# Mutating a minibinder against very short patch repair endonuclease

The target was the very short patch repair endonuclease from Actinomycetes.

Target sequence: MKRDPQVTSKIMSAVRHTGTRPEMALRRELHKRGLRFRVSTNLFGKPDIVFGPARVACFVDGDRWHGNGWRTRGYKSFEEEFRHANSDFWMKKISRNMRRDAQVTQALTSEGWKVIRVWASDVERDVVSAADRVELAVRGRREDIGR

Starting binder sequence: SKEEKAKRELREIIIELVEEVSGDEEVIERVLSKTYKELIKVAKAIIKILIEYMKENGVDGFFAKFVKKFIDFLKKNGISTDFLN

In silico complex, binder last:
């Protein structure tokens, strides 16, 4: 069904611009530490934060969209989370994303990238620890790459 | 909880709309990560966008359905609709 592109854009903008995003909190912490990175790249999988010289790619994964919703809600497994939900739709979408996440990580790693994946919930709880993981990876890669 | 059930309901309405107009996976991910207060703000913004669109362009049954869904949700959950005045 055709939709007016301008009203569609306004709807999408309302979603994008409401609320604080965990990836923004992590970016601010990394910036405060003096680390330089890019956030809009053509790199496969479109990582949220990219350190080109160090070849570190960081993803901030939404827990429910990327398969961690069961852990944060106290279930025993991904499948148990949806046992009481009457929606195969969500299970299929999330399962596809989990497979894509694995493919992206494997592809980037095989091309020499260090891939860091952090859960959005972990960033919200303790952005300092999430930033520590990223900084450690960047510092380690800079020493290796400085050859 | 009652709030967690309401949050899930509202999230589903917003995602249904996003899928029908665009299907942009990044936007869907952002909806999934929002708090209940943020989802309410999104719903109110969307209602105003859709009402203004239909004032300018005539009633659209698809958008009218979503306006009704959002307003019914707000009323059912005791959330003021004064922003429409």
């Amino acid at each position: 069904m055709k939709r007016d592109p301008q009203v569609t854009s306004k709807i999408m903008s309302a979603v994008r611009h409401t609320g604080t995003r965990p990836e923004m909190a992590l970016r601010r912490e990394l910036h405060k530490r003096g680390l330089r990175f890019r956030v809009s790249t053509n790199l496969f999988g479109k990582p949220d934060i990219v350190f080109g010289p160090a070849r570190v790619a960081c993803f901030v994964d939404g827990d429910r969209w990327h398969g961690n919703g069961w852990r944060t809600r106290g279930y025993k497994s991904f499948e148990e989370e949806f046992r009481h939900a009457n929606s195969d739709f969500w299970m299929k979408k999330i399962s596809r994303n989990m497979r894509r996440d694995a493919q992206v990580t494997q592809a980037l790693t095989s091309e020499g990238w260090k891939v860091i994946r952090v859960w959005a919930s972990d960033v919200e709880r303790d952005v300092v620890s999430a930033a520590d993981r990223v900084e450690l990876a960047v510092r380690g890669r800079r020493e290796d790459i400085g050859r | 909880s009652k709030e967690e059930k309401a949050k899930r309901e509202l999230r589903e309405i917003i995602i249904e709309l996003v899928e029908e107009v665009s299907g942009d996976e990044e936007v869907i991910e952002r909806v999934l990560s929002k708090t209940y207060k943020e989802l309410i703000k999104v719903a109110k913004a969307i209602i105003k966008i859709l009402i203004e669109y239909m004032k300018e362009n005539g009633v659209d049954g698809f958008f009218a359905k979503f306006v009704k869904k959002f307003i019914d949700f707000l009323k059912k959950n005791g959330i003021s609709t004064d922003f429409l005045n």

All structures and outcomes described here were predicted by a structural model, and none was verified by measurement.

## Helix 1 and the surface around target T8, I11 and M12

Trial 1 made E19W, V21H, Y53V and F62Y in the starting binder, which served as the reference (the best design so far), and came out behind in the prediction. V21 had rested against target T8, Y53 against target D4 and V7, and F62 against target R3, while E19 only grazed the surface. The variant could not be placed reliably. A polar histidine at 21 or the missing ring at 53 may have spoiled the fit.

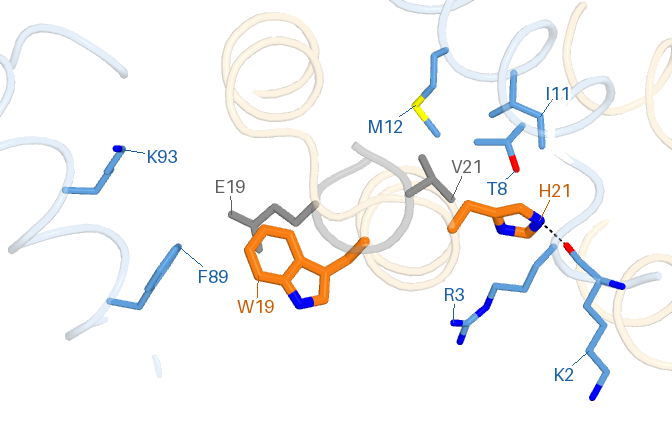
V21H and E19W near target K2, R3, T8, I11, M12, F89 and K93, with old side chains in gray, new ones in orange and target residues in blue. The close-ups each come from a single predicted structure, whose polar contacts are dashed; the discussion ignores those that don't recur across predictions.

Trial 2, L32A with I49W, also came out behind. L32 had lain against target W65, and I49 against target K10 and I11. No dependable binding arrangement emerged, perhaps because alanine left a gap or tryptophan crowded the target helix.

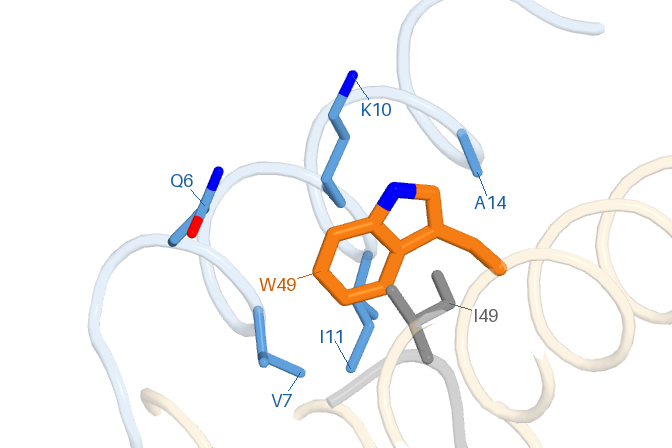
I49W beside target Q6, V7, K10, I11 and A14.

Trial 3 combined V18I, E25K, V27L and F63G and finished about level, so the reference stayed. The binder shifted. L27 still met target M12, V15 and R16, but K25 lost the glutamate's contacts with target W65 and R96, and G63 gave up target R3 and V7. New contacts between binder helix 3 and target M1 may have compensated.

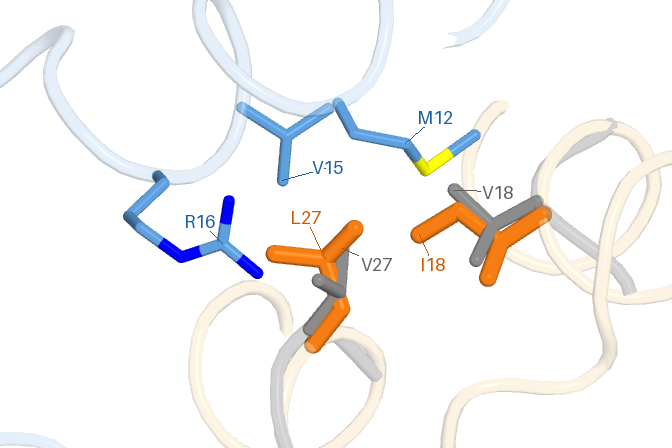
V27L and V18I near target M12, V15 and R16, with the old binder laid onto the new pose.

With L17H and L50F, trial 4 fell behind in the prediction. L17 had sat against target I11, and L50 had brushed target V7 and I11. The variant's placement was uncertain, but this nonpolar patch plausibly disfavored a polar histidine, a bulkier ring, or both.

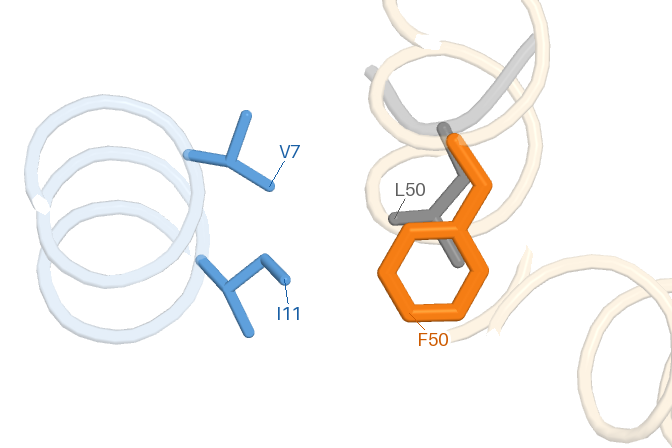
L50F beside target V7 and I11.

## Helix 2 and its neighbors

Trial 5 introduced L32Y and T35S and came out ahead. Where L32 had touched target W65, Y32 lay against target R64 and R73, a sensible pairing because aromatic rings can stack with arginine's flat, charged end. S35 reached target E124, whereas T35 had lacked a steady partner. Binder helix 1 lost its contact with target W90, but its K7, R8 and R11 engaged target E124, R73 and T72, respectively. Neither mutation was tested alone, and both entered the new reference.

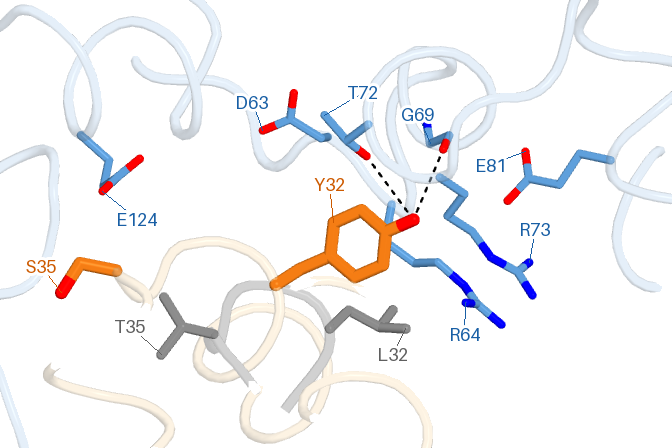
L32Y and T35S among target D63, R64, G69, T72, R73, E81 and E124.

Trial 6, V18I alone, came out about even and was not kept. Isoleucine met target M12 as valine had, suggesting room for an extra carbon but little benefit from it.

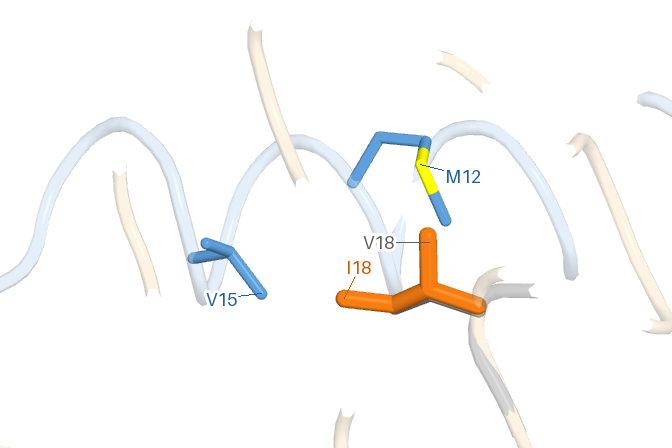
V18I next to target M12 and V15.

In trial 7, E25K, R30I, E38N and I49V left the prediction essentially unchanged, and the reference stood. As the binder shifted, K25 lost target W65 and the salt bridge to target K93. I30 exchanged a hydrogen bond to the backbone of target R16 for contact with target V15, and V49 lost target I11. In return, N38 bonded to the backbone of target G19, and a positive charge near target R21 disappeared. These effects may have cancelled.

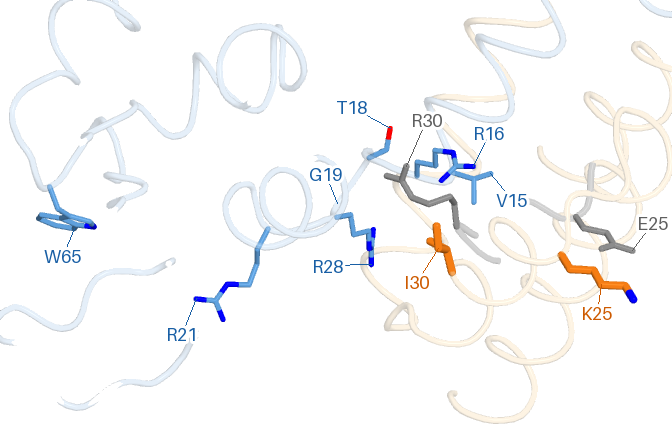
R30I and E25K with target V15, R16, T18, G19, R21, R28 and W65.

Trial 8 paired E25D with A45S and came out behind. D25 kept the negative charge but lost target W65 and K93, while S45, like alanine, only skimmed target A14. Aspartate's shorter reach is an incomplete explanation, since lysine had shed the same contacts in trial 7 without a net cost.

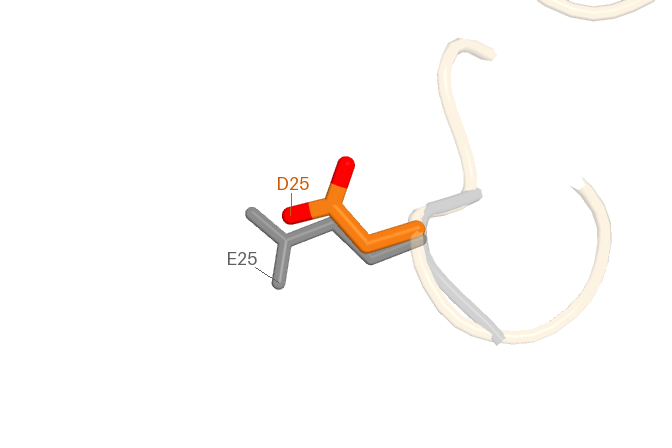
E25D, with the old binder laid onto the new pose and no target residue close enough to draw.

## Helix 1 and the surface around target T72

R11Q and R30H put trial 9 behind in the prediction. Q11 lost the arginine's hydrogen bond to the backbone of target T72. H30 still touched target R16, but no longer bonded to its backbone or reached target R21. Both replacements were shorter than arginine, which may have put those bonds out of range.

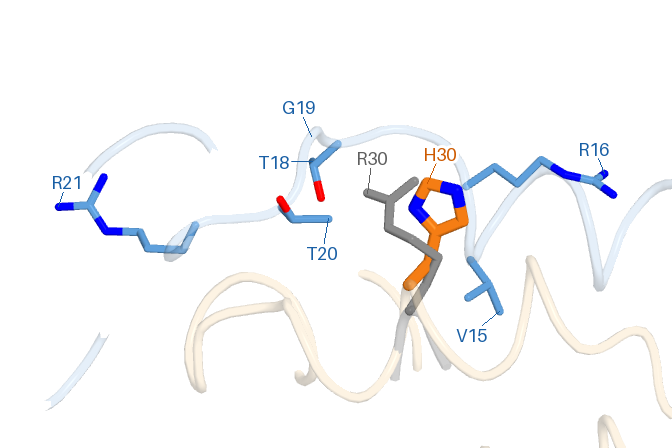
R30H near target V15, R16, T18, G19, T20 and R21.

Trial 10 tested R11Q by itself, and it too came out behind. The bond to target T72 vanished, and Q11 only brushed target R64. The binder moved, breaking the salt bridges from K7 to target E124 and from E12 to target R73. In this reference, R11 apparently helped hold helix 1 in position.

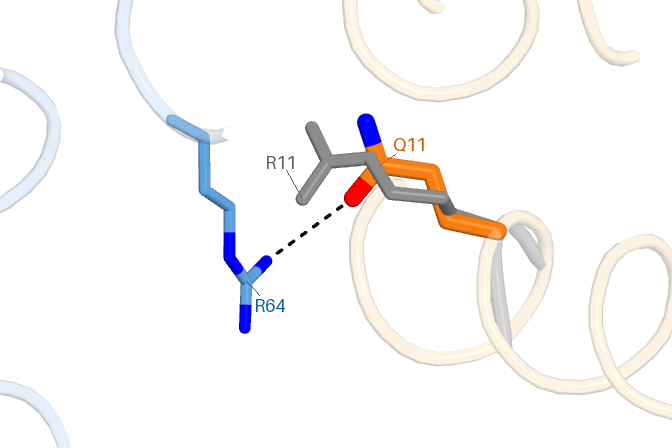
R11Q near target R64, with the old binder laid onto the new pose.

Trial 11 brought together E4L, R11Q, E38N and A45K and came out ahead. L4 settled against target G74, where E4 had made no lasting contact. N38 moved from target G19 to T18 and hydrogen-bonded to target E124, an acid better suited to an amide than to another glutamate. The long K45 lay along target A14, which alanine had scarcely reached, and bonded to target T18. Q11 only grazed target T72 and R73, so the other mutations probably outweighed its cost. All four were carried into the reference.

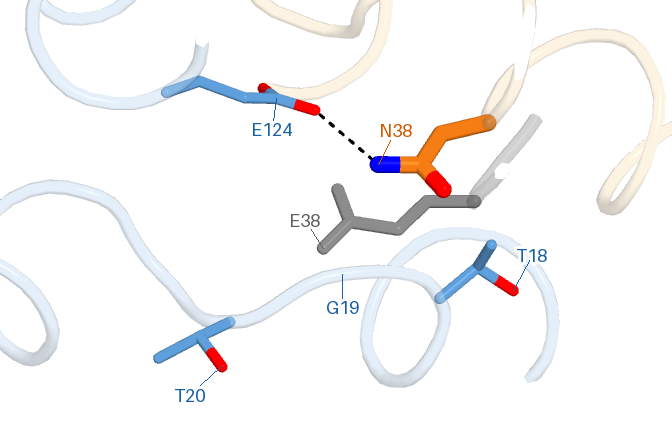
E38N with target T18, G19, T20 and E124.

## Helices 2 and 3 and the adjoining loops

Trial 12 made Y32K, N38E, K45S and F62K and landed far behind. K32 lost the tyrosine's contacts with target R64, G69, T72 and R73, possibly repelled by the arginines. E38 and S45 gave up the hydrogen bonds to target E124 and T18, respectively, and K62 hardly reached target R3, where the phenylalanine had rested. Binder L4 and R8 lost contacts too, so the damage could not be assigned to one site.

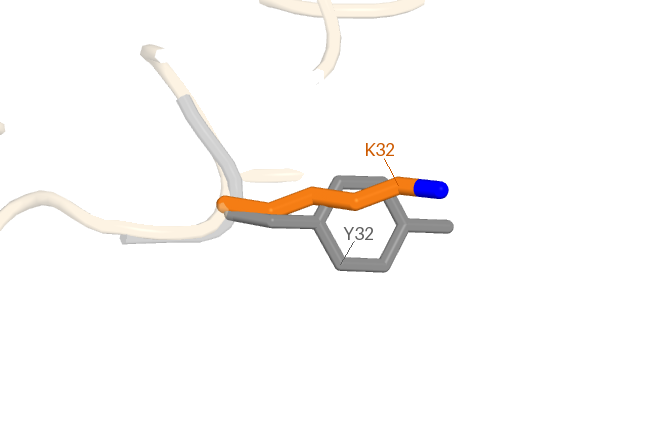
Y32K, with the old binder laid onto the new pose and no target residue within drawing range.

Trial 13, comprising E20M, I28W, R30E and S33R, came out behind. R33 formed a salt bridge with target E124 but lost the serine's hydrogen bond to target D63. E30 touched target R16 yet lacked the arginine's bonds to the backbone of target R16 and G19, which a charged glutamate cannot donate. M20 and W28 kept their predecessors' partners. Complementary charges seemingly did not make up for the lost interactions.

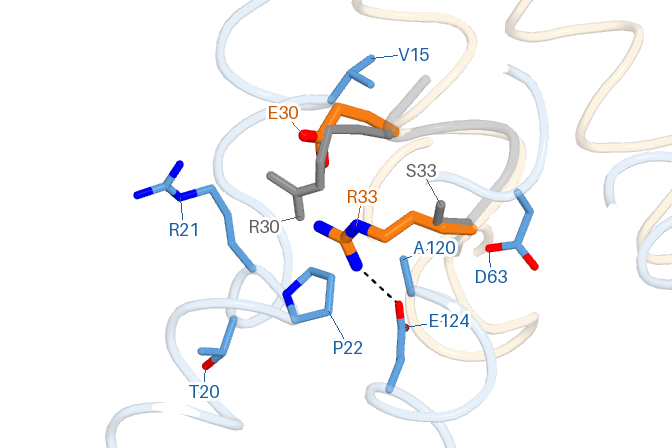
S33R and R30E among target V15, T20, R21, P22, D63, A120 and E124.

L4R, S22V, I46Y and Y53K left trial 14 far behind in the prediction. L4 had contacted target G74, S22 target M12, I46 target I11, and Y53 target D4 and V7. The variant found no reliable placement. A positive charge near target R73 and an oversized ring against target I11 were among the possible causes.

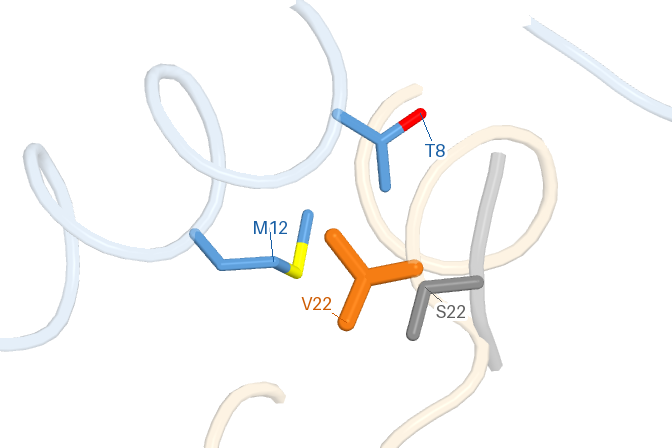
S22V near target T8 and M12, with the variant laid onto the earlier design's pose.

## Helix 1 beside target R73 and G74

Trial 15 made the single mutation E12D and came out far ahead. Both acids formed a salt bridge with target R73, but with aspartate, binder L4 also touched that arginine and Q11 hydrogen-bonded to it. Binder E25 regained its backbone hydrogen bond to target W65. The shorter side chain may have drawn target R73 closer to helix 1, where its neighbors could share it. This design became the reference.

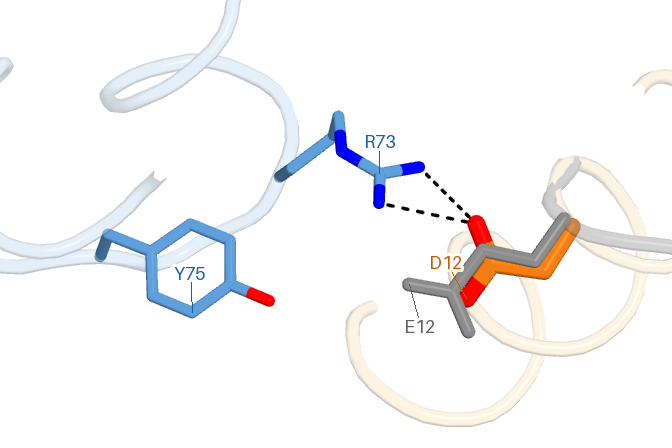
E12D beside target R73 and Y75.

Trial 16 tried L4E with I46L and came out behind. L46 preserved the contact with target I11, whereas E4 lost the leucine's hold on target R73 and G74. That suggested nonpolar contact served position 4 better than an opposite charge, although I46L may have contributed.

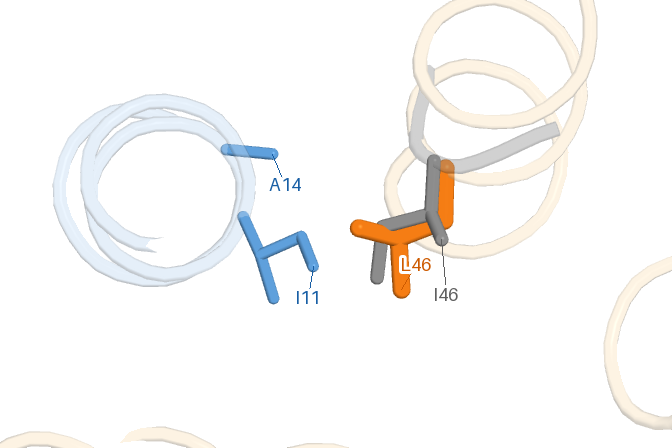
I46L against target I11 and A14.

## The target surface from D4 to R21

In trial 17, L17V and R30V came out behind in the prediction. V17 still reached target I11. V30 touched target V15 but lost the arginine's contacts with target R16 and R21 and its bonds to the backbone of target R16 and G19. Binder E25 also let go of target W65. Those losses may explain the result, though the similar R30I had been tolerated amid other mutations in an earlier reference.

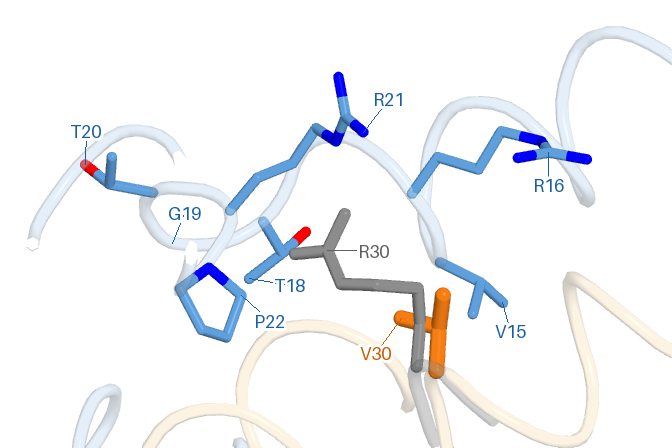
R30V near target V15, R16, T18, G19, T20, R21 and P22.

Trial 18 combined D24L and Y53T and finished behind. Uncharged L24 could not keep the aspartate's salt bridge with target R16, and the smaller T53 retained target V7 but lost target D4. Either loss could have weakened the predicted binding.

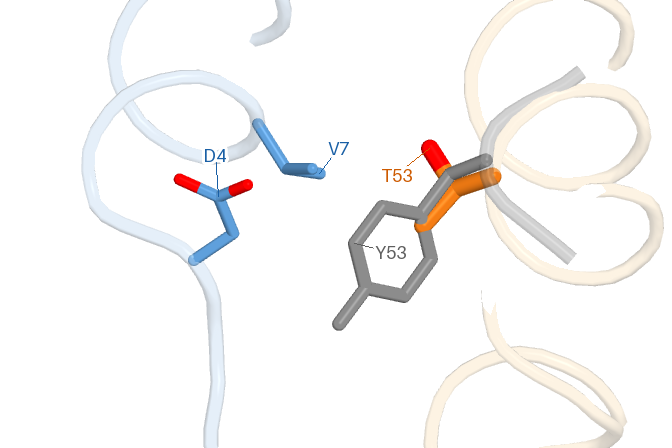
Y53T beside target D4 and V7.

## The whole interface

The best design was the reference from trial 15, carrying L32Y, T35S, E4L, R11Q, E38N, A45K and E12D. It came out far ahead of the starting binder, with a confidently predicted interface.

Final binder sequence: SKELKAKRELQDIIIELVEEVSGDEEVIERVYSKSYKNLIKVAKKIIKILIEYMKENGVDGFFAKFVKKFIDFLKKNGISTDFLN

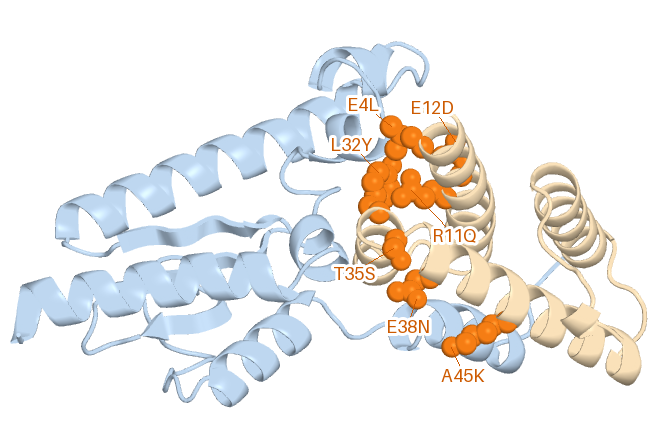
The final complex, with the target in pale blue, the binder in pale orange and side chains that differ from the start as orange spheres.

The predictions favored a binder that surrounds target R73 with a short acid at position 12, a nonpolar side chain at 4, a hydrogen-bonding one at 11 and an aromatic ring at 32. Only the aspartate's benefit was isolated. They also favored neutral polar residues at 33, 35 and 38 facing target D63 and E124, and a long hydrogen-bond donor at 45 for target T18.

Along the target helix from V7 to V15, the preferred designs kept medium-sized nonpolar residues at binder positions 17, 18, 21, 27, 46 and 49, and tyrosine at 53. They also retained acids at 24 and 26 for target R16, glutamate at 25 for target W65 and K93, and arginine at 30 for the target backbone.

Judging mostly from combined mutations, the predictions argued against histidine or bulky rings among the binder's aliphatic residues on that helix, alanine or lysine at 32, loss of the ring at 53, and trading established hydrogen bonds or nonpolar contacts for charge complementarity alone.